The target is a GNAT family acetyltransferase from the Pseudomonas syringae group.

Target sequence: MLYRFQGRRQHVADFWMGVADGHHRQDIGDELLKELSATACRWMNVKRLELTVFVDNEPAIALYKKNGFFIEGTHRKFAYRDGEYIDAFSMAAVY

Starting minibinder sequence: SSFASMTRSEIREAERALASDRAELVRSDKAYIYRFRGKDGDVFLFALDREDGTPLLVARLRLR

In silico complex, binder last:
């Protein structure tokens, strides 16, 4: 009995990115994402890089689109935040 | 406020990695970007301010 994909998804990674409050450097975010992508593709042999992002995070979504990520779907009521449910996009880059 | 805030646990993990020789400097253009492998095989990248070393961004990369 197996609840995970037994080697069928070894080419897939996901990531999460967080920022310190008050430090909104898009150019630094762009460099970090480029290095993260290079690490995944070259070091870990990843062909598909996935992420989840709240739908109202327009700067992050723009950064991801600039770096070859596409929206693949929407997770409705993905999380509870500040007294409200918020949707999230599923995004991916394929190499 | 455009990205998720770093958790205190993530900050502590970064500080421990940077205090050891486990972290590798991989880029230094706009920020100092360090990379290290966590205990569970996750890969972390940290962007530090070039002037004072303040953590600005963290990313966690995880194989599926």
């Amino acid at each position: 009995m197996l609840y995970r994909f037994q080697g069928r998804r070894q080419h897939v990674a996901d990531f999460w990115m967080g920022v310190a409050d008050g430090h909104h450097r898009q150019d630094i975010g762009d460099e970090l994402l480029k290095e993260l992508s290079a690490t995944a593709c070259r070091w870990m042999n990843v062909k598909r890089l996935e992420l989840t992002v709240f739908v109202d995070n327009e700067p992050a979504i723009a950064l991801y689109k600039k770096n070859g990520f596409f929206i693949e779907g929407t997770h409705r009521k993905f999380a509870y935040r500040d007294g409200e449910y918020i949707d999230a996009f599923s995004m991916a880059a394929v190499y | 406020s455009s990205f998720a805030s770093m958790t205190r646990s993530e900050i502590r993990e970064a500080e421990r990695a940077l205090a050891s020789d486990r972290a590798e400097l991989v880029r230094s253009d706009k920020a100092y970007i360090y990379r290290f492998r966590g205990k569970d095989g996750d890969v972390f990248l940290f962007a530090l301010d070039r002037e004072d070393g303040t953590p600005l961004l963290v990313a966690r990369l995880r194989l599926r």

All structures and effects on binding described here are computed, not measured.

The first mutant carries Ala4Arg in the binder's first strand, where alanine forms a backbone hydrogen bond with target Val19. Predicted binding improves, and the mutant becomes the incumbent, the design on which further substitutions are made. Arg4 keeps that bond, adds backbone pairing with target Met17 and lies against Trp16, while binder Ser1 and Ser2 reach target Phe54 and Thr52, respectively. The gain may reflect better seating of the whole N-terminus more than the arginine side chain itself.

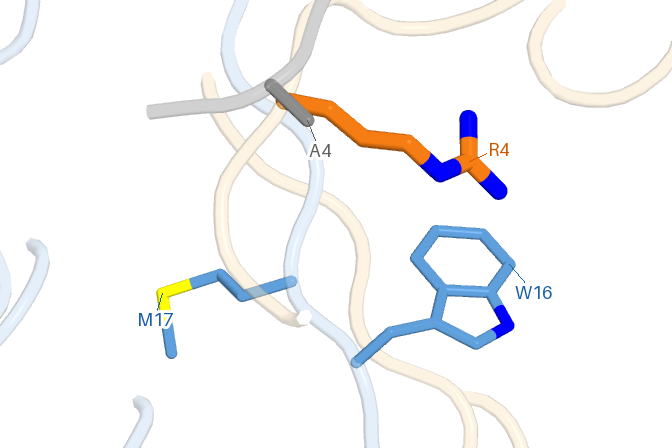
Ala4Arg, with the old side chain in gray, the new one in orange and target Trp16 and Met17 in blue. In every panel, a dashed line is a polar contact in that particular model; the text follows the consensus of the predictions, so the two can differ.

Consider Phe3Asn, Asp29His and Val58Tyr. In the incumbent, Phe3 touches target Met17, Val19, His24 and Ala60, loop residue Asp29 lies near the like-charged target Glu31, and fifth-strand Val58 meets target Trp16 and Gly18. Predicted affinity is sharply lowered, and the incumbent stays. No reliable binding mode emerges, so new contacts cannot be assigned. A polar residue at a hydrophobic site or crowding at position 58 could be responsible.

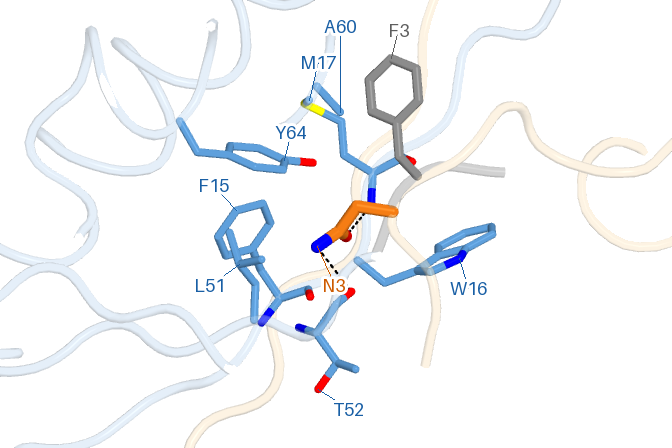
Phe3Asn, with target residues including Met17, Ala60 and Tyr64.

The next mutant combines Ser2Val, Ile33Val and Leu56Ala. Ser2 hydrogen-bonds to target Met17, Thr52 and Tyr64, third-strand Ile33 rests on target Glu31 and Leu32, and fifth-strand Leu56 pairs with the backbone of target Ala20. The computed verdict is destabilizing for binding, and the set is dropped. Val2 only grazes the target, Val33 touches target Glu35 instead, and Ala56 keeps its backbone bond while meeting target His23 and Ile28. Loss of the serine's hydrogen bonds is one plausible cause.

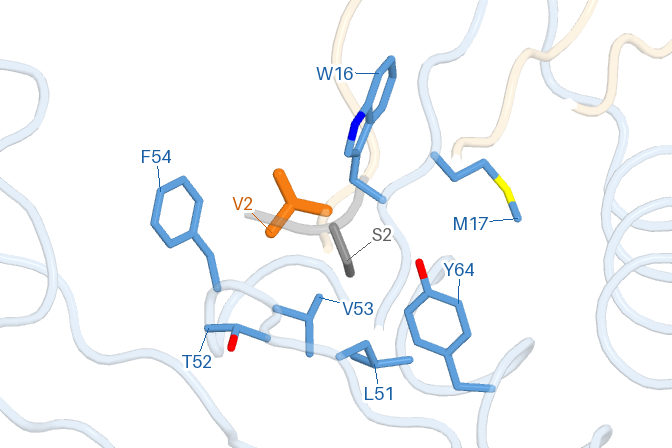
Ser2Val, with target residues including Met17, Thr52 and Tyr64.

Ala59Val enlarges a fifth-strand residue that only brushes target Trp16, Met17, Leu32 and Leu36. The mutant is predicted to perform on par with the incumbent and is not retained. Valine fits against target Phe15, Met17, Leu32 and Leu36, but binder Val58 and Leu61 lose contact with target Trp16 and Thr39, respectively. These gains and losses may cancel.

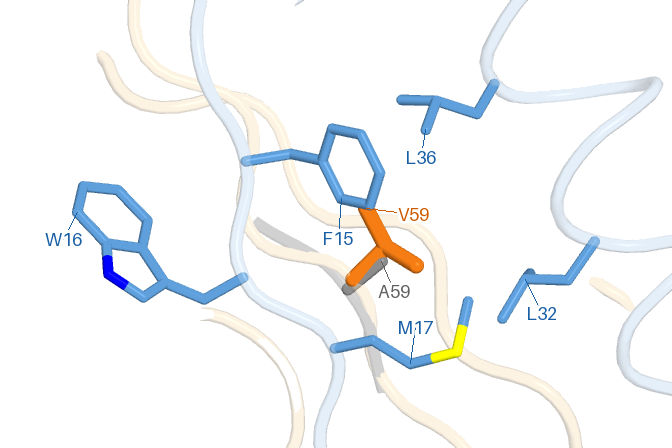
Ala59Val, with target Phe15, Trp16, Met17, Leu32 and Leu36.

Arg4Ser, Arg27Tyr and Ala59Thr replace the arginine lying on target Trp16, a second-strand arginine salt-bridged to target Glu35, and the loosely contacting alanine. Modelled binding deteriorates, leaving the incumbent in place. Ser4 keeps only the backbone bond to target Val19, and Tyr27 touches target Glu31 with no salt bridge. Thr59 bonds to the backbone of target Trp16 and meets Met17, Leu32 and Leu36. Binder Ser1 and Ser2 also lose contacts, so a loosened N-terminus may contribute.

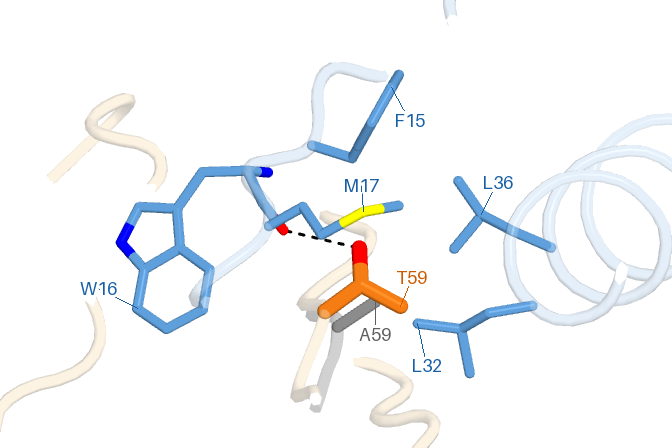
Ala59Thr, with target Phe15, Trp16, Met17, Leu32 and Leu36.

Consider Ile33Pro with Leu63Lys, where Ile33 lies against target Glu31 and Leu32 and fifth-strand Leu63 against target Met44. Predicted affinity falls far below the incumbent's, and both are discarded. Pro33 scarcely reaches target Leu32, whereas Lys63 contacts target Gln10 and Met44 and bonds to their backbones. Proline lacks the amide hydrogen used in strand pairing, making it the likelier culprit, although it is not tested alone.

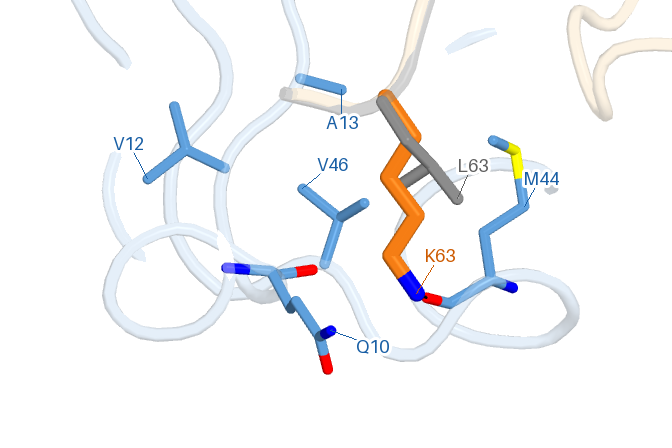
Leu63Lys, with target residues including Gln10 and Met44.

Another mutant pairs Phe3Tyr, at the ring touching target Met17, Val19, His24 and Ala60, with Leu56Ile, at the residue bonded to target Ala20. The change is computed to be neutral for binding and is not adopted. Tyr3 contacts target Met17, Ala60 and Leu63, and its backbone bonds to target Met17 and Asn57. Ile56 keeps its bond and touches target His23. Both replacements seem conservative enough to preserve the fit.

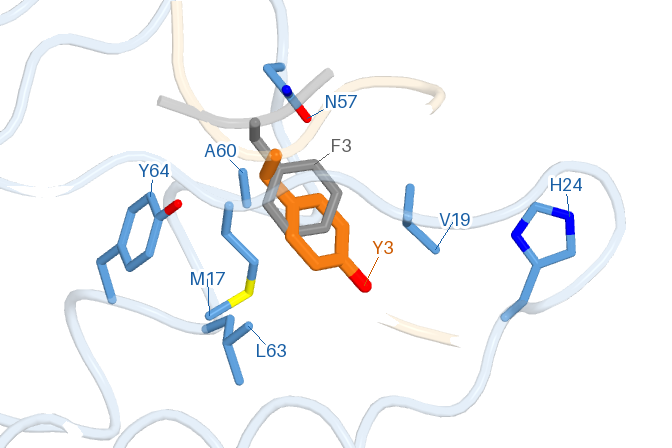
Phe3Tyr, with target residues including Met17, Asn57, Ala60 and Leu63.

Arg4Gly, Lys30Glu and Phe44Leu alter the arginine on target Trp16, a loop lysine against target Glu31, and a fourth-strand residue with no persistent target contact. In the prediction, this mutant performs about as well as the incumbent, which stays. Gly4 preserves backbone pairing with target Met17 and Val19, suggesting that the arginine side chain is dispensable here. Glu30 gains a salt bridge to target Arg25, perhaps offset by repulsion from target Asp27 and Glu31. Binder Leu44 makes no lasting contact either.

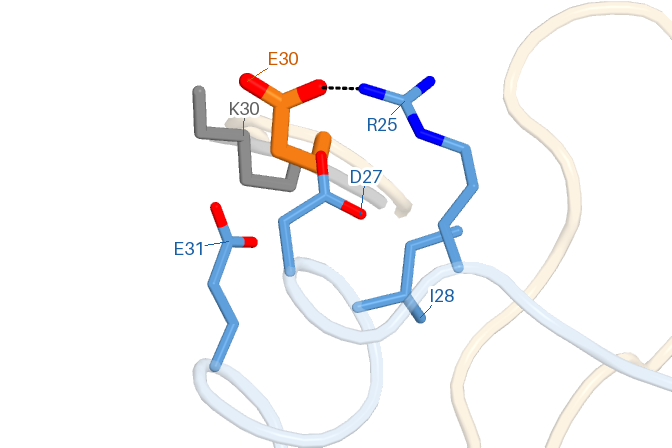
Lys30Glu, with target Arg25, Asp27, Ile28 and Glu31.

Phe3Met and Arg64Gln lie at opposite ends of the binder chain. Phe3 occupies the patch around target Met17 and Ala60, while Arg64 pairs with target Val12 and salt-bridges to Asp14 but sits near target Arg9. Predicted binding improves, and both substitutions pass into the incumbent. Met3 covers target Met17, Val19 and Ala60, and its backbone bonds to Met17 and Asn57. Gln64 keeps the pairing and hydrogen-bonds to target Asp14. Relief of repulsion from target Arg9 may help, as may methionine's flexibility, but their shares are unresolved.

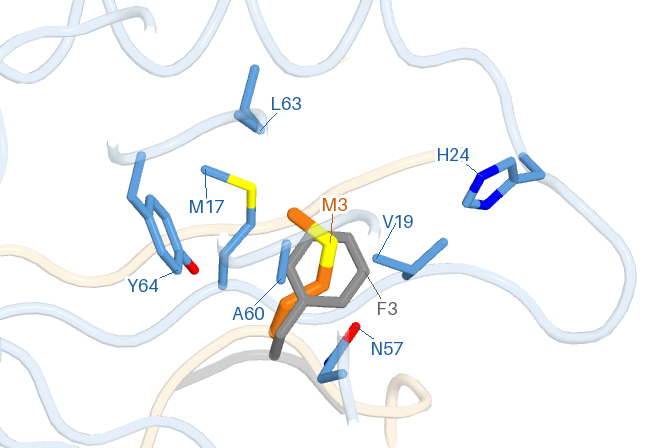
Phe3Met, with target residues including Met17, Val19, Asn57 and Ala60.

Consider Ser1Asp, at a terminal residue now paired with the backbone of target Thr52. Expected affinity is neither raised nor lowered, so the incumbent stands. Asp1 makes only glancing contact around target Thr52, and a backbone bond to target Met17 passes from binder Met3 to Ser2. The terminus appears to rearrange at little cost.

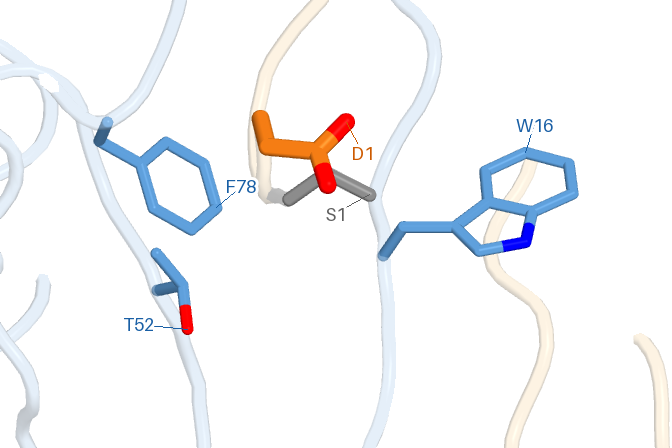
Ser1Asp, with target Trp16, Thr52 and Phe78.

Leu56Asn replaces a residue that pairs with target Ala20 and now leans on His23. The computed verdict is strongly destabilizing for binding, and leucine is kept. Asn56 has no stable contact with the target, and the binder shifts, bringing its Met3 onto target Asp14, Phe15 and Trp16. Alanine and isoleucine both preserve the backbone bond in earlier mutants, so asparagine's polarity or backbone preferences probably matter more than its size.

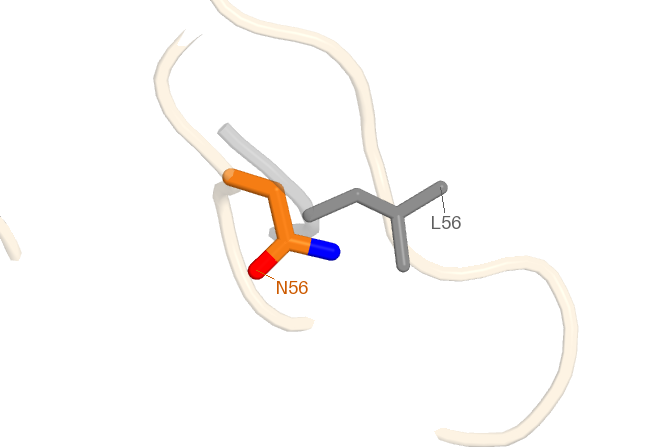
Leu56Asn, with the previous binder superimposed on the new pose and no target residue near enough to draw.

Arg27Ser, Lys30Tyr and Leu61Ile come together. Arg27 salt-bridges to target Glu35, both it and Lys30 touch target Glu31, and fifth-strand Leu61 sits among target Leu36, Thr39, Ala40 and Met44. The mutant is predicted to outperform the incumbent and replaces it. Ser27 hydrogen-bonds to target Glu31, as does the backbone of binder residues 28 to 31. Tyr30 spreads over target Asp27, Ile28 and Glu31, and Ile61 keeps leucine's partners. A closer fit of the loop around target Glu31 plausibly outweighs the lost salt bridge, though no single substitution can be credited.

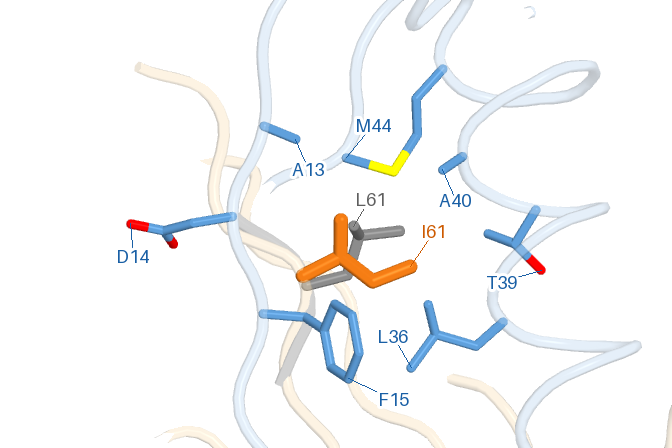
Leu61Ile, with target residues including Leu36, Thr39, Ala40 and Met44.

Val26Ile lengthens a second-strand side chain that touches target Glu35. Modelled binding remains comparable, and valine stays. Isoleucine meets the same glutamate and finds no new partner, so the extra carbon apparently adds little.

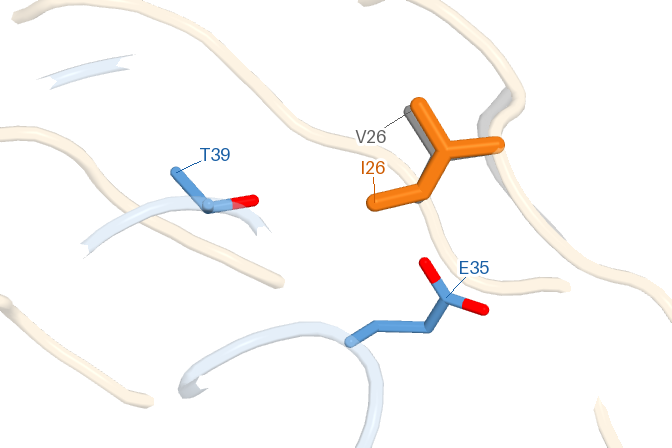
Val26Ile, with target Glu35 and Thr39.

Consider Ile33Lys and Gly41Ile. Ile33 now contacts target Glu31, Leu32 and Glu35, while fourth-strand Gly41 just reaches target Met44. Predicted affinity is greatly lowered, and the pair is rejected. The mutant cannot be placed reliably on the target, so contacts offer no explanation. Lysine may be unsuited to covering target Leu32 despite the nearby acids, or the binder's fold may need glycine at position 41.

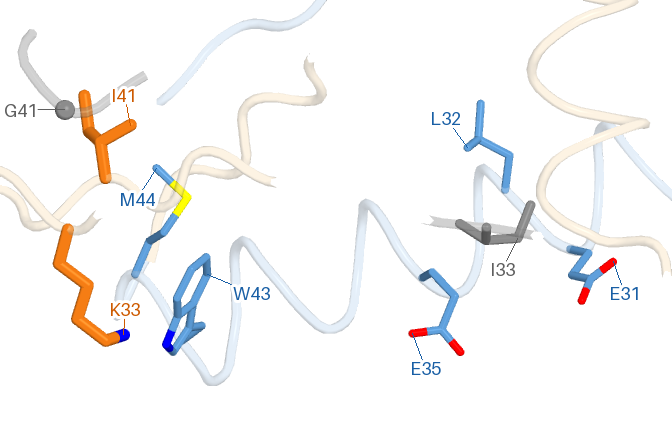
Ile33Lys and Gly41Ile, overlaid on the earlier pose with target Glu31, Leu32, Glu35, Trp43 and Met44.

A further mutant carries Ser1Asp, Leu45Phe and Leu57Met. Ser1 touches target Phe54, fourth-strand Leu45 faces target Leu32, Glu35 and Leu36, and fifth-strand Leu57 lies among target Met17, Val19, Ile28 and Leu32. The set is computed to stabilize binding and is carried forward. Phe45 extends its reach to target Thr39, Met57 trades target Val19 for Gly29, and Asp1 bonds to the backbone of target Phe54. Binder Arg60 also gains a salt bridge to target Asp14. Since Ser1Asp alone is neutral in an earlier background, fuller hydrophobic packing is the likelier explanation.

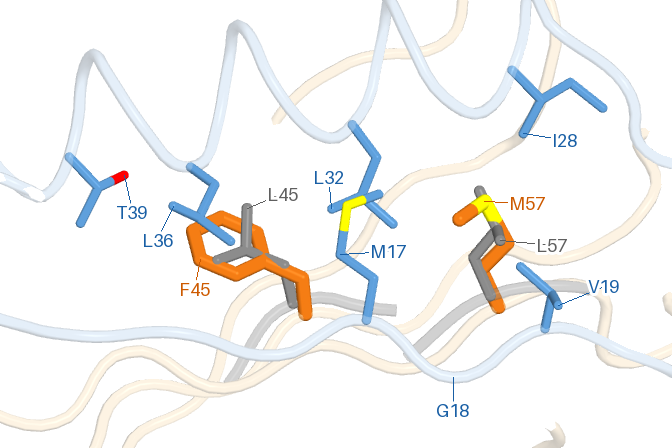
Leu57Met and Leu45Phe, with target residues including Met17, Ile28, Leu32, Leu36 and Thr39.

Arg4Ser, Phe45Leu and Met57Ala replace the arginine on target Trp16 and the newly installed side chains that share target Leu32. The mutant is predicted to perform worse than the incumbent and is set aside. Ser4 keeps its backbone pairing but leaves the tryptophan, Leu45 reaches only target Leu32 and Leu36, and Ala57 makes little contact. Underfilling of the hydrophobic centre is a reasonable inference.

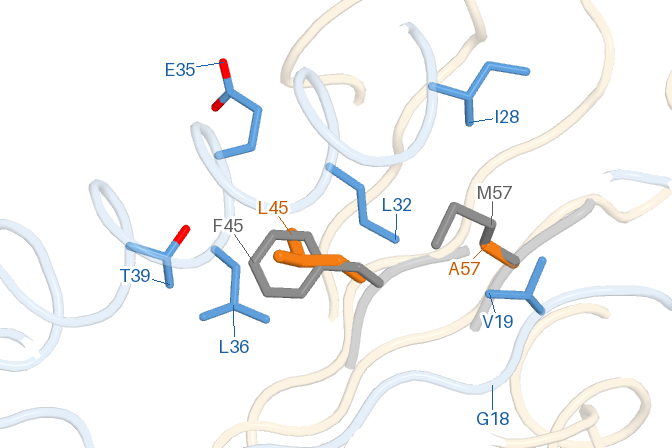
Phe45Leu and Met57Ala, with target residues including Ile28, Leu32, Leu36 and Thr39.

Asp1Ile, Ser28Asn and Phe45Gly change the terminus bonded to target Phe54, a loop residue whose backbone bonds to target Glu31, and the ring spanning the target helix from Leu32 to Thr39. Predicted binding deteriorates, and the incumbent remains. Ile1 contacts target Thr52, Val53, Phe54 and Phe78, and Asn28 keeps its bond, but Gly45 hardly meets the helix. Removing the ring probably costs more than the terminal packing returns, and disturbed contacts at binder Ser2 may add to the loss.

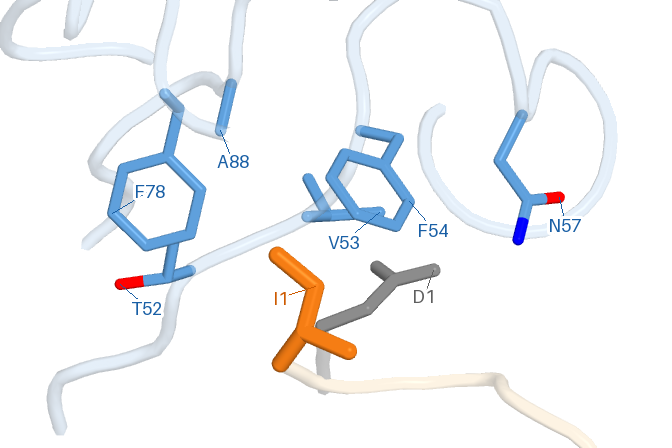
Asp1Ile, with target residues including Thr52, Val53, Phe54 and Phe78.

Consider Tyr30Lys, which restores the starting residue where tyrosine covers target Asp27, Ile28 and Glu31. Computed affinity is lowered, so tyrosine is retained. Lys30 still touches target Asp27 and Ile28 and keeps its backbone bond to Glu31, but no longer lies against that glutamate, and binder Ser28 loses its bond to it. The ring appears to seat this loop better than a flexible positive side chain, even on an acidic surface.

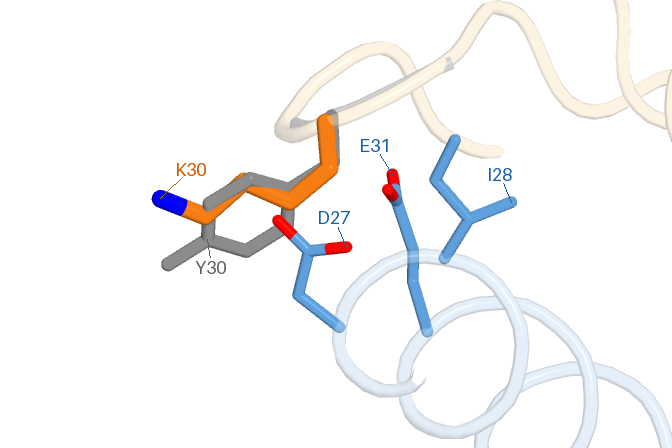
Tyr30Lys, with target Asp27, Ile28 and Glu31.

The best design overall carries Ser1Asp, Phe3Met, Ala4Arg, Arg27Ser, Lys30Tyr, Leu45Phe, Leu57Met, Leu61Ile and Arg64Gln. Its interface is modelled with confidence, and its predicted binding is far better than that of the starting design.

Final sequence: DSMRSMTRSEIREAERALASDRAELVSSDYAYIYRFRGKDGDVFFFALDREDGTPLMVARIRLQ

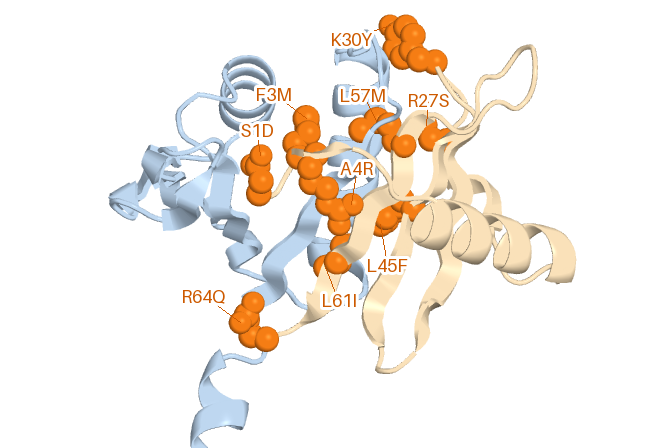
The final complex, with the target in pale blue, the binder in pale orange and side chains that differ from the start as orange spheres.

The predictions favor a binder that combines backbone pairing with hydrophobic packing. Binder residues 56, 58, 60, 62 and 64 pair along the target from Ala20 to Val12, while the N-terminal segment pairs with target Met17, Val19 and Thr52. Binder Ile33, Phe45, Met57 and Ile61 cover the helical face of the target from Ile28 to Ala40, where substantial nonpolar side chains are preferred. Around target Glu31, the favored loop has an aromatic residue at position 30 and serine at 27. The favored termini have a hydrogen-bonding serine at position 2, a hydrophobic residue at 3, arginine rather than alanine at 4 and a neutral polar residue at 64, near target Arg9. Several of these preferences rest on combined substitutions.

The predictions argue most directly against asparagine at binder position 56 and lysine in place of Tyr30. With less certainty, they disfavor very small residues at 45 and 57, proline or lysine at 33, and asparagine at 3. Slightly larger side chains at 26 and 59 bring no predicted benefit.